# Antibody design against phosphatidylglycerol/phosphatidylinositol transfer protein

The target, phosphatidylglycerol/phosphatidylinositol transfer protein: MYFLKAALSLALLAGSALAQSTQLTLPAPYSTLIPGDNVTVRVGMGGYPENIDVVAMVIGLAACYDSECFPPTDTMGTILYQGPYKPVSGQYYEDFTVTVPKTFIPGKAALNVINFFMVGASYQPNVQYLNETVFIASLT

The starting antibody Fv, with heavy (HC) and light (LC) chains each numbered sequentially: VH: EVTLKESGPALVKPTQTLTLTCTFSGFPFNTKSIRIGWIRQPPGKALEWLANIYYTDNKYYNPSLKNRLTISKDTSKNQVVLTMTNMDPVDTATYYCARNYETPIDVWGQGTMVTVSS VL: DIQMTQSPSSLSASVGDRVTITCLASEDIFDELAWYQQKPGKAPKLLIYAADKLESGVPSRFSGSGSGTDYTLTISSLQPEDFATYYCQQAVGNEITFGGGTKVEIK

Every structure described here, and every gain, loss or lack of change, was a computational estimate rather than a measurement.

## Around target Pro29 and Tyr30

Step 1 made four replacements: HC S33Y, HC Y54F, HC Y60S and LC E32R. HC Ser33 had grazed target Tyr30, HC Tyr54 had rested on target Pro29, and HC Tyr60 had just reached target Ala28. LC Glu32 had formed a salt bridge with target Lys108 and lain against target Phe135.

The variant scored far below the starting design, which remained the parent, the best design so far and the basis for the next step. No reliable pose emerged. Arginine in place of LC Glu32 may have repelled the positively charged target Lys108, although any of the four changes could have contributed.

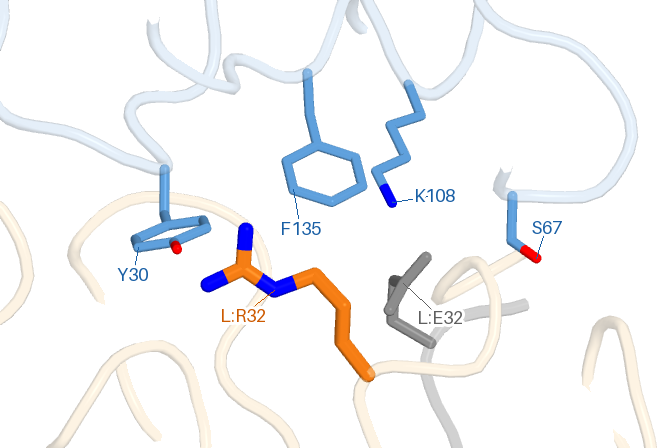
LC E32R is shown with the old side chain in gray, the new one in orange, and target Tyr30, Ser67, Lys108 and Phe135 in blue. Only one of the repeated predictions is pictured each time, with dashes for its possible hydrogen bonds; a bond that most other predictions lack is treated as absent in the text.

Step 2 combined HC S33D and HC Y54H, again changing the serine near target Tyr30 and the tyrosine on target Pro29. The modelled interaction got stronger, and this variant became the parent.

HC Asp33 still only grazed target Tyr30, and HC His54 kept a ring against target Pro29. Elsewhere, HC Lys32 traded its salt bridge with target Glu132 and its hydrogen bond to the target Leu24 backbone for packing against target Asn131 and Glu132. LC Phe30 gained contact with target Pro106, while HC Glu102 lost its hydrogen bond to target Tyr30. This mixed exchange did not clearly explain the gain.

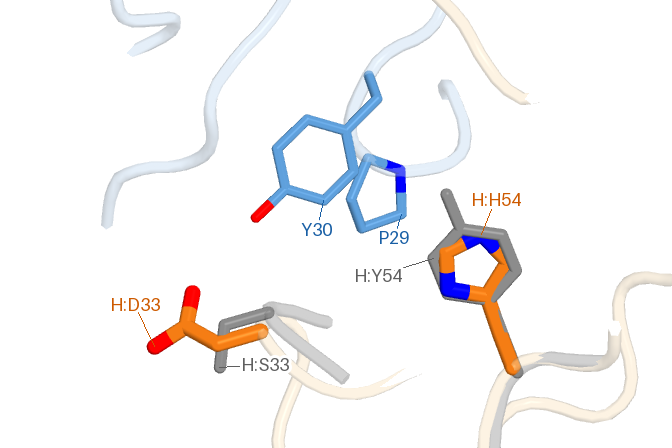
HC Y54H and HC S33D appear beside target Pro29 and Tyr30, with the old binder superimposed on the new pose.

## Packing at target Ala28 and Phe135

Step 3 introduced HC T31N, HC I36L, HC Y60F and LC V92I. HC Thr31 and HC Ile36 had made no lasting contact with the target, HC Tyr60 had brushed target Ala28, and LC Val92 had sat against target Phe135. The result scored above the parent, and all four replacements were carried forward.

HC Asn31 and HC Leu36 also lacked lasting contacts, and LC Ile92 stayed on target Phe135. The second HC binding loop, CDR-H2, engaged more fully: HC Phe60 and HC Asn58 settled against target Ala28, HC Thr56 met target Thr25, and HC Asn58 hydrogen-bonded to that target residue's backbone. Removing the tyrosine hydroxyl may have let the loop sit closer, and isoleucine offered more nonpolar surface than valine, but neither effect was isolated.

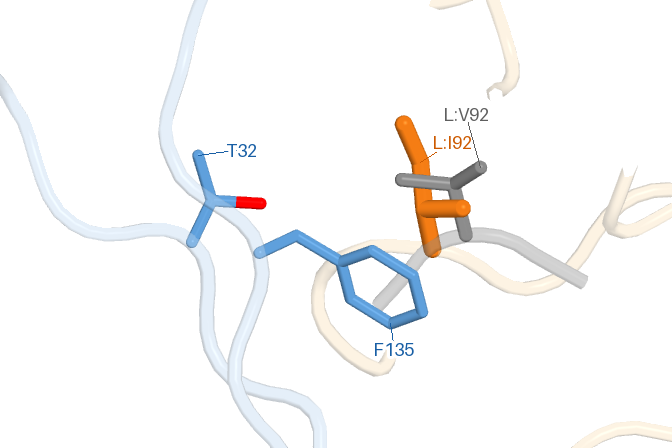
LC V92I is shown with target Thr32 and Phe135.

Step 4 paired HC D33I with LC I92Q. In the current parent, HC Asp33 hydrogen-bonded to target Tyr30, and LC Ile92 lay against target Phe135. The modelled interaction became much weaker, so the parent stayed.

HC Ile33, whose side chain could not hydrogen-bond, only skimmed target Tyr30. LC Gln92 still met target Phe135, though with a more polar side chain. The backbone hydrogen bond between LC Gly93 and target Tyr30 disappeared, HC Thr56 left target Thr25, and HC Lys32 moved from target Asn131 to Pro29. Losing hydrogen bonds to target Tyr30 from both chains probably accounted for part of the drop.

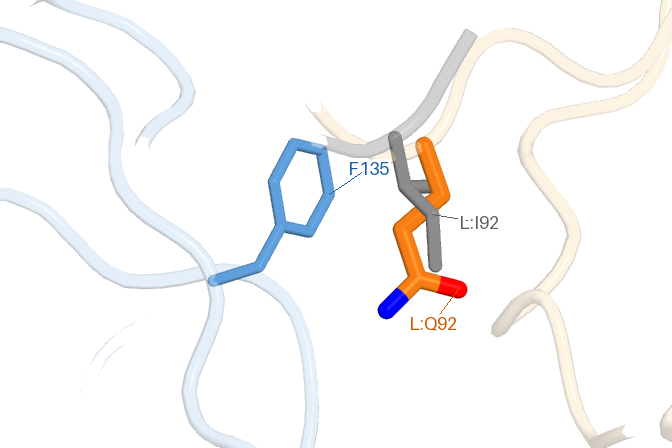
LC I92Q is drawn next to target Phe135, with the old binder overlaid on the new pose.

## The flanks at target Asn131, Thr25 and Lys108

Step 5 made the single replacement HC K32Y, where the lysine had lain along target Asn131 and Glu132. It scored below the parent and was dropped. HC Tyr32 kept contact with target Glu132 but exchanged target Asn131 for Pro29, and LC Glu32 added packing against target Lys108. A flexible, positive side chain may have suited the surroundings of the acidic target Glu132 better than a rigid ring, even without a salt bridge.

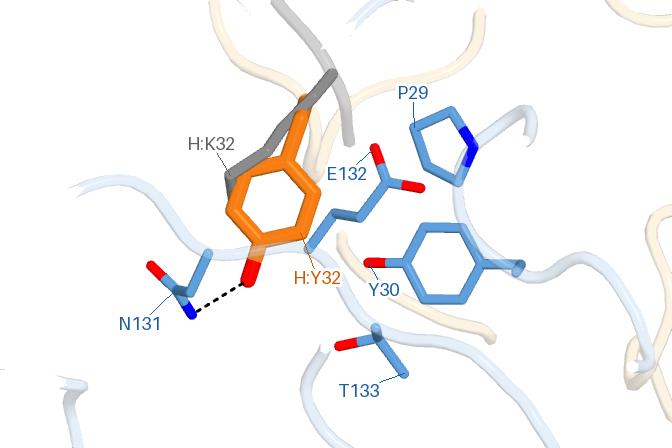
HC K32Y is shown among target Pro29, Tyr30, Asn131, Glu132 and Thr133.

Step 6 brought together HC N58D and LC G93V. HC Asn58 had hydrogen-bonded to the target Thr25 backbone and touched target Ala28, while LC Gly93 had bonded backbone to backbone with target Tyr30. The pair scored far below the parent and was discarded.

With no dependable pose, the reasons could only be inferred. Aspartate lacked the amide that let asparagine donate a hydrogen bond, and valine may have crowded the close approach that glycine allowed. Either could have been responsible.

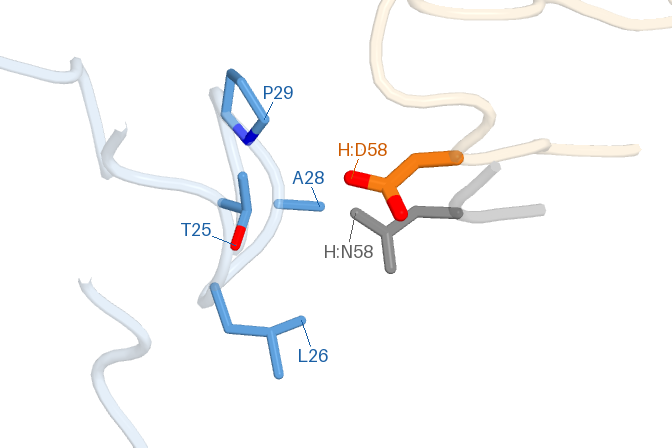
HC N58D appears with target Thr25, Leu26, Ala28 and Pro29.

In step 7, HC K32N replaced the lysine on target Asn131 and Glu132, and LC E32T replaced the glutamate that met target Lys108 and Phe135. The modelled interaction weakened, and neither change was kept. HC Asn32 rested on target Pro29 instead, while LC Thr32 retained contact with target Phe135 but made no salt bridge. Removing either charge could have been costly; step 5 had already suggested as much for the lysine.

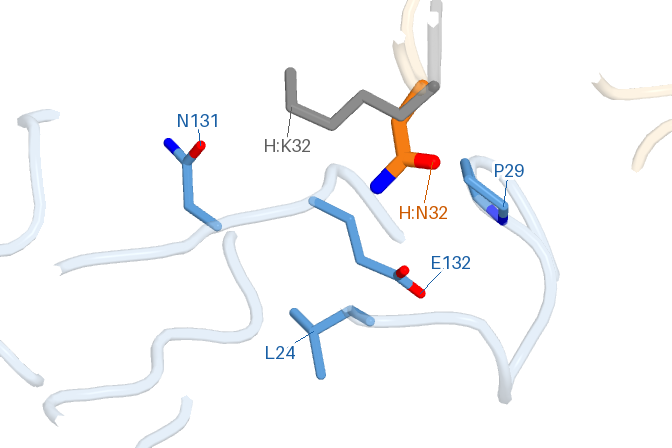
HC K32N is shown with target Leu24, Pro29, Asn131 and Glu132.

Step 8 tested HC N100T alone, at a CDR-H3 position with no persistent target contact. The variant scored about level with the parent, which was retained. HC Thr100 did not engage the target either, so exchanging these small polar residues probably mattered little to the interface.

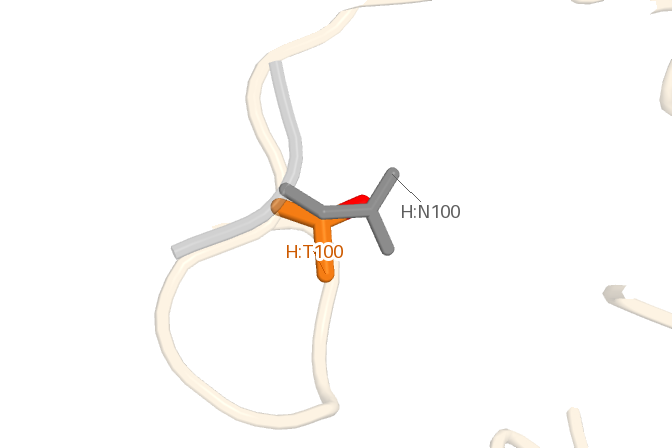
HC N100T is shown with no target residue near enough to draw.

Step 9 combined HC N58V, at the asparagine contacting target Thr25 and Ala28, with LC E32L, at the glutamate contacting target Lys108 and Phe135. Scoring far below the parent, the variant was set aside. It could not be placed on the target with confidence. Both new side chains were nonpolar, so the likely cost was losing a hydrogen bond and a salt bridge together.

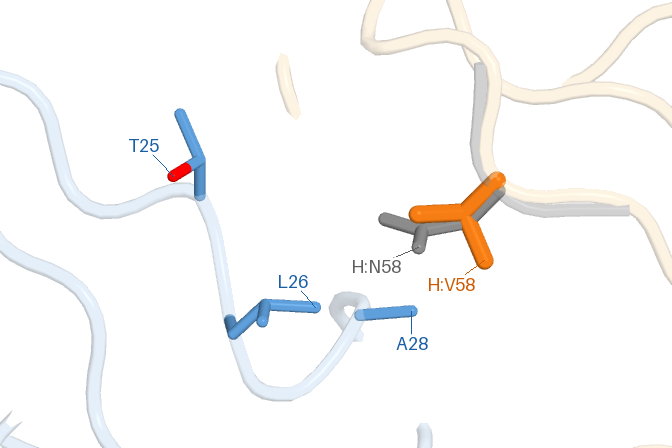
HC N58V appears near target Thr25, Leu26 and Ala28, with the variant superimposed on the parent's pose.

## The CDR3 loops and their neighbors

Step 10 changed adjacent CDR-L3 residues through LC I92N and LC G93T. The isoleucine had leaned on target Phe135, and the glycine had hydrogen-bonded to the target Tyr30 backbone. A much weaker modelled interaction followed, and the parent stood.

The binder shifted, leaving LC Asn92 only glancing contacts with target Gly107, Lys108 and Phe135, and LC Thr93 scarcely reaching target Phe135. HC His54 and HC Phe60 now met target Tyr30, and HC Glu102 formed a salt bridge with target Lys108. However, HC Asp33 lost its hydrogen bond to target Tyr30, HC Lys32 left target Glu132, and HC Thr56 left target Thr25. The nonpolar residue and neighboring glycine had probably helped position the whole antibody.

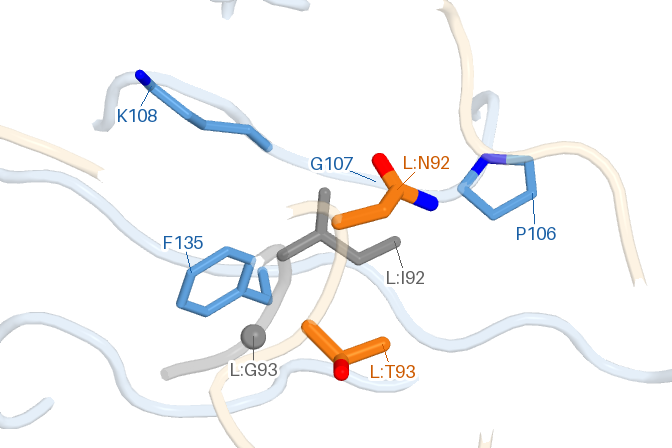
LC I92N and LC G93T are shown with target Pro106, Gly107, Lys108 and Phe135, the old binder overlaid on the new pose.

Step 11 made one replacement, HC P104R, at a CDR-H3 proline with no persistent target contact. The modelled interaction grew stronger, making this the new parent. HC Arg104 made no lasting contact either, but HC Asp33 now packed against target Tyr30 as well as hydrogen-bonding to it. The effect was presumably indirect, perhaps through release of proline's backbone constraint; the contacts did not establish a mechanism.

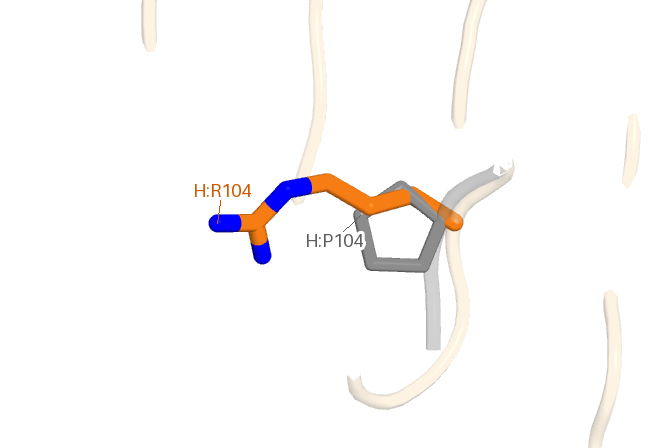
HC P104R is shown without target residues, none being close enough to include.

Step 12 paired HC T56Q with LC E32Y. HC Thr56 had touched target Thr25, and LC Glu32 had held its salt bridge to target Lys108 while contacting target Phe135. The variant scored below the parent and was not kept.

HC Gln56 still met target Thr25, but nearby HC Asn58 lost its hydrogen bond there. LC Tyr32 lay against target Lys108 and Phe135, and LC Asn94 gained a hydrogen bond to target Ser31. These additions apparently did not make up for the lost charge pair and the lost bond to the target backbone.

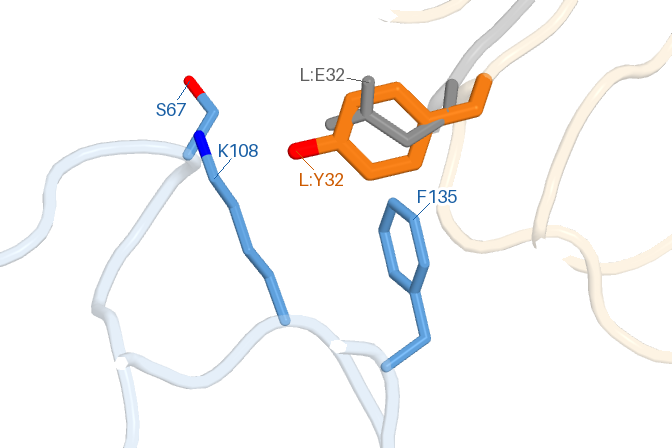
LC E32Y appears with target Ser67, Lys108 and Phe135.

Step 13 introduced HC D33W, HC T56N, HC E102V and LC G93H. HC Thr56 had contacted target Thr25, while the others had all met target Tyr30: HC Asp33 by hydrogen bonding and packing, HC Glu102 by packing, and LC Gly93 through its backbone. This combination scored far below the parent and was dropped. No trustworthy pose was found. Bulky tryptophan and histidine may have crowded target Tyr30, though the individual effects could not be separated.

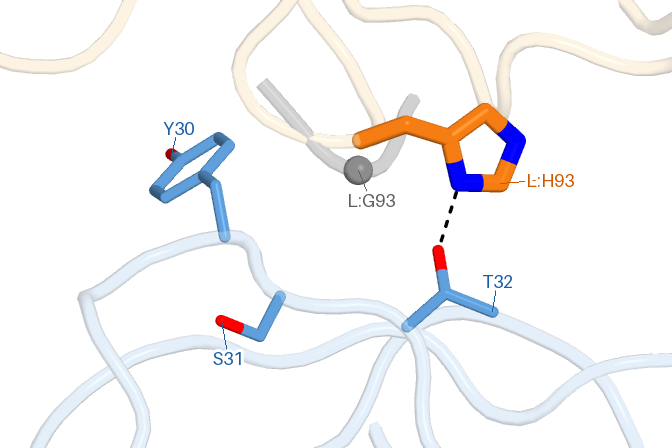
LC G93H is drawn beside target Tyr30, Ser31 and Thr32.

Step 14 combined HC R35Q, LC D28K, LC F30T and LC I92V. HC Arg35 had lain against target Tyr30, LC Phe30 against target Pro106 and Gly107, and LC Ile92 against target Phe135; LC Asp28 had made no lasting contact. The variant scored far below the parent, which stayed in place.

Its pose was too uncertain to interpret. LC Val92 had contacted target Phe135 in earlier designs, so losing the broad surfaces of LC Phe30 and HC Arg35 seemed a likelier cause, though the charge reversal in LC D28K could also have mattered.

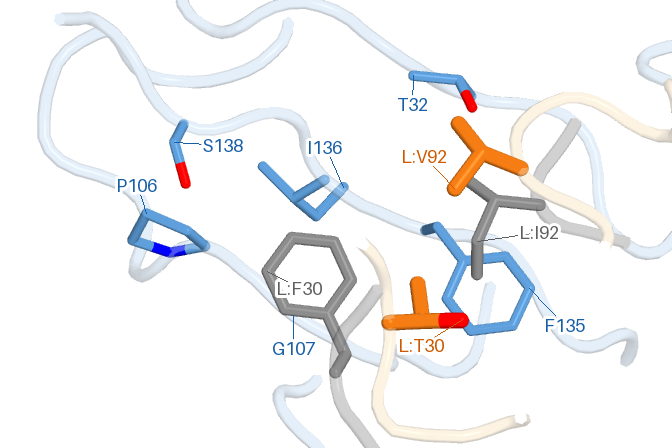
LC F30T and LC I92V appear with target residues including Pro106, Gly107 and Phe135, the variant superimposed on the parent's pose.

## The interface as a whole

The best design came from step 11 and scored far above the start, with a confidently predicted interface. It carried HC T31N, S33D, I36L, Y54H, Y60F and P104R, together with LC V92I.

Its sequence: VH: EVTLKESGPALVKPTQTLTLTCTFSGFPFNNKDIRLGWIRQPPGKALEWLANIHYTDNKFYNPSLKNRLTISKDTSKNQVVLTMTNMDPVDTATYYCARNYETRIDVWGQGTMVTVSS VL: DIQMTQSPSSLSASVGDRVTITCLASEDIFDELAWYQQKPGKAPKLLIYAADKLESGVPSRFSGSGSGTDYTLTISSLQPEDFATYYCQQAIGNEITFGGGTKVEIK

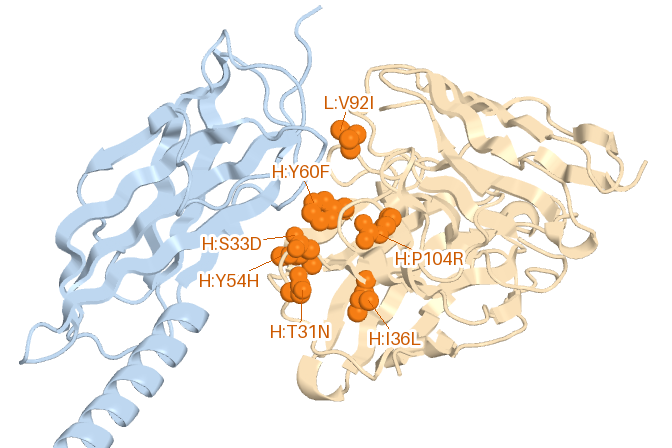
The whole final complex shows the target in pale blue, the binder in pale orange, and side chains that differ from the start as orange spheres.

The predictions favored a binder that surrounded target Pro29 and Tyr30. HC Asp33 supplied a small hydrogen-bonding side chain to the tyrosine, with HC Arg35, Glu102 and Thr103 packed around it. HC His54 and LC Asn94 engaged the proline, and LC Gly93 bonded to the target backbone. Toward target Thr25 and Ala28, the favored set was compact HC Thr56, the amide of HC Asn58 and nonpolar HC Phe60.

Around target Phe135, the predictions favored nonpolar LC Ile92, negatively charged LC Glu32 opposite target Lys108, and aromatic LC Phe30 on target Pro106 and Gly107. Single replacements supported HC Lys32, beside target Asn131, over tyrosine, and HC Arg104 over proline.

The predictions argued against enlarging LC Gly93, removing the charge of LC Glu32, making LC Ile92 polar, losing the amide of HC Asn58, or replacing HC Asp33 with a bulky hydrophobic residue. Every variant with such a change scored below its parent, but each carried other replacements too, so these cautions rested on recurring patterns rather than isolated tests.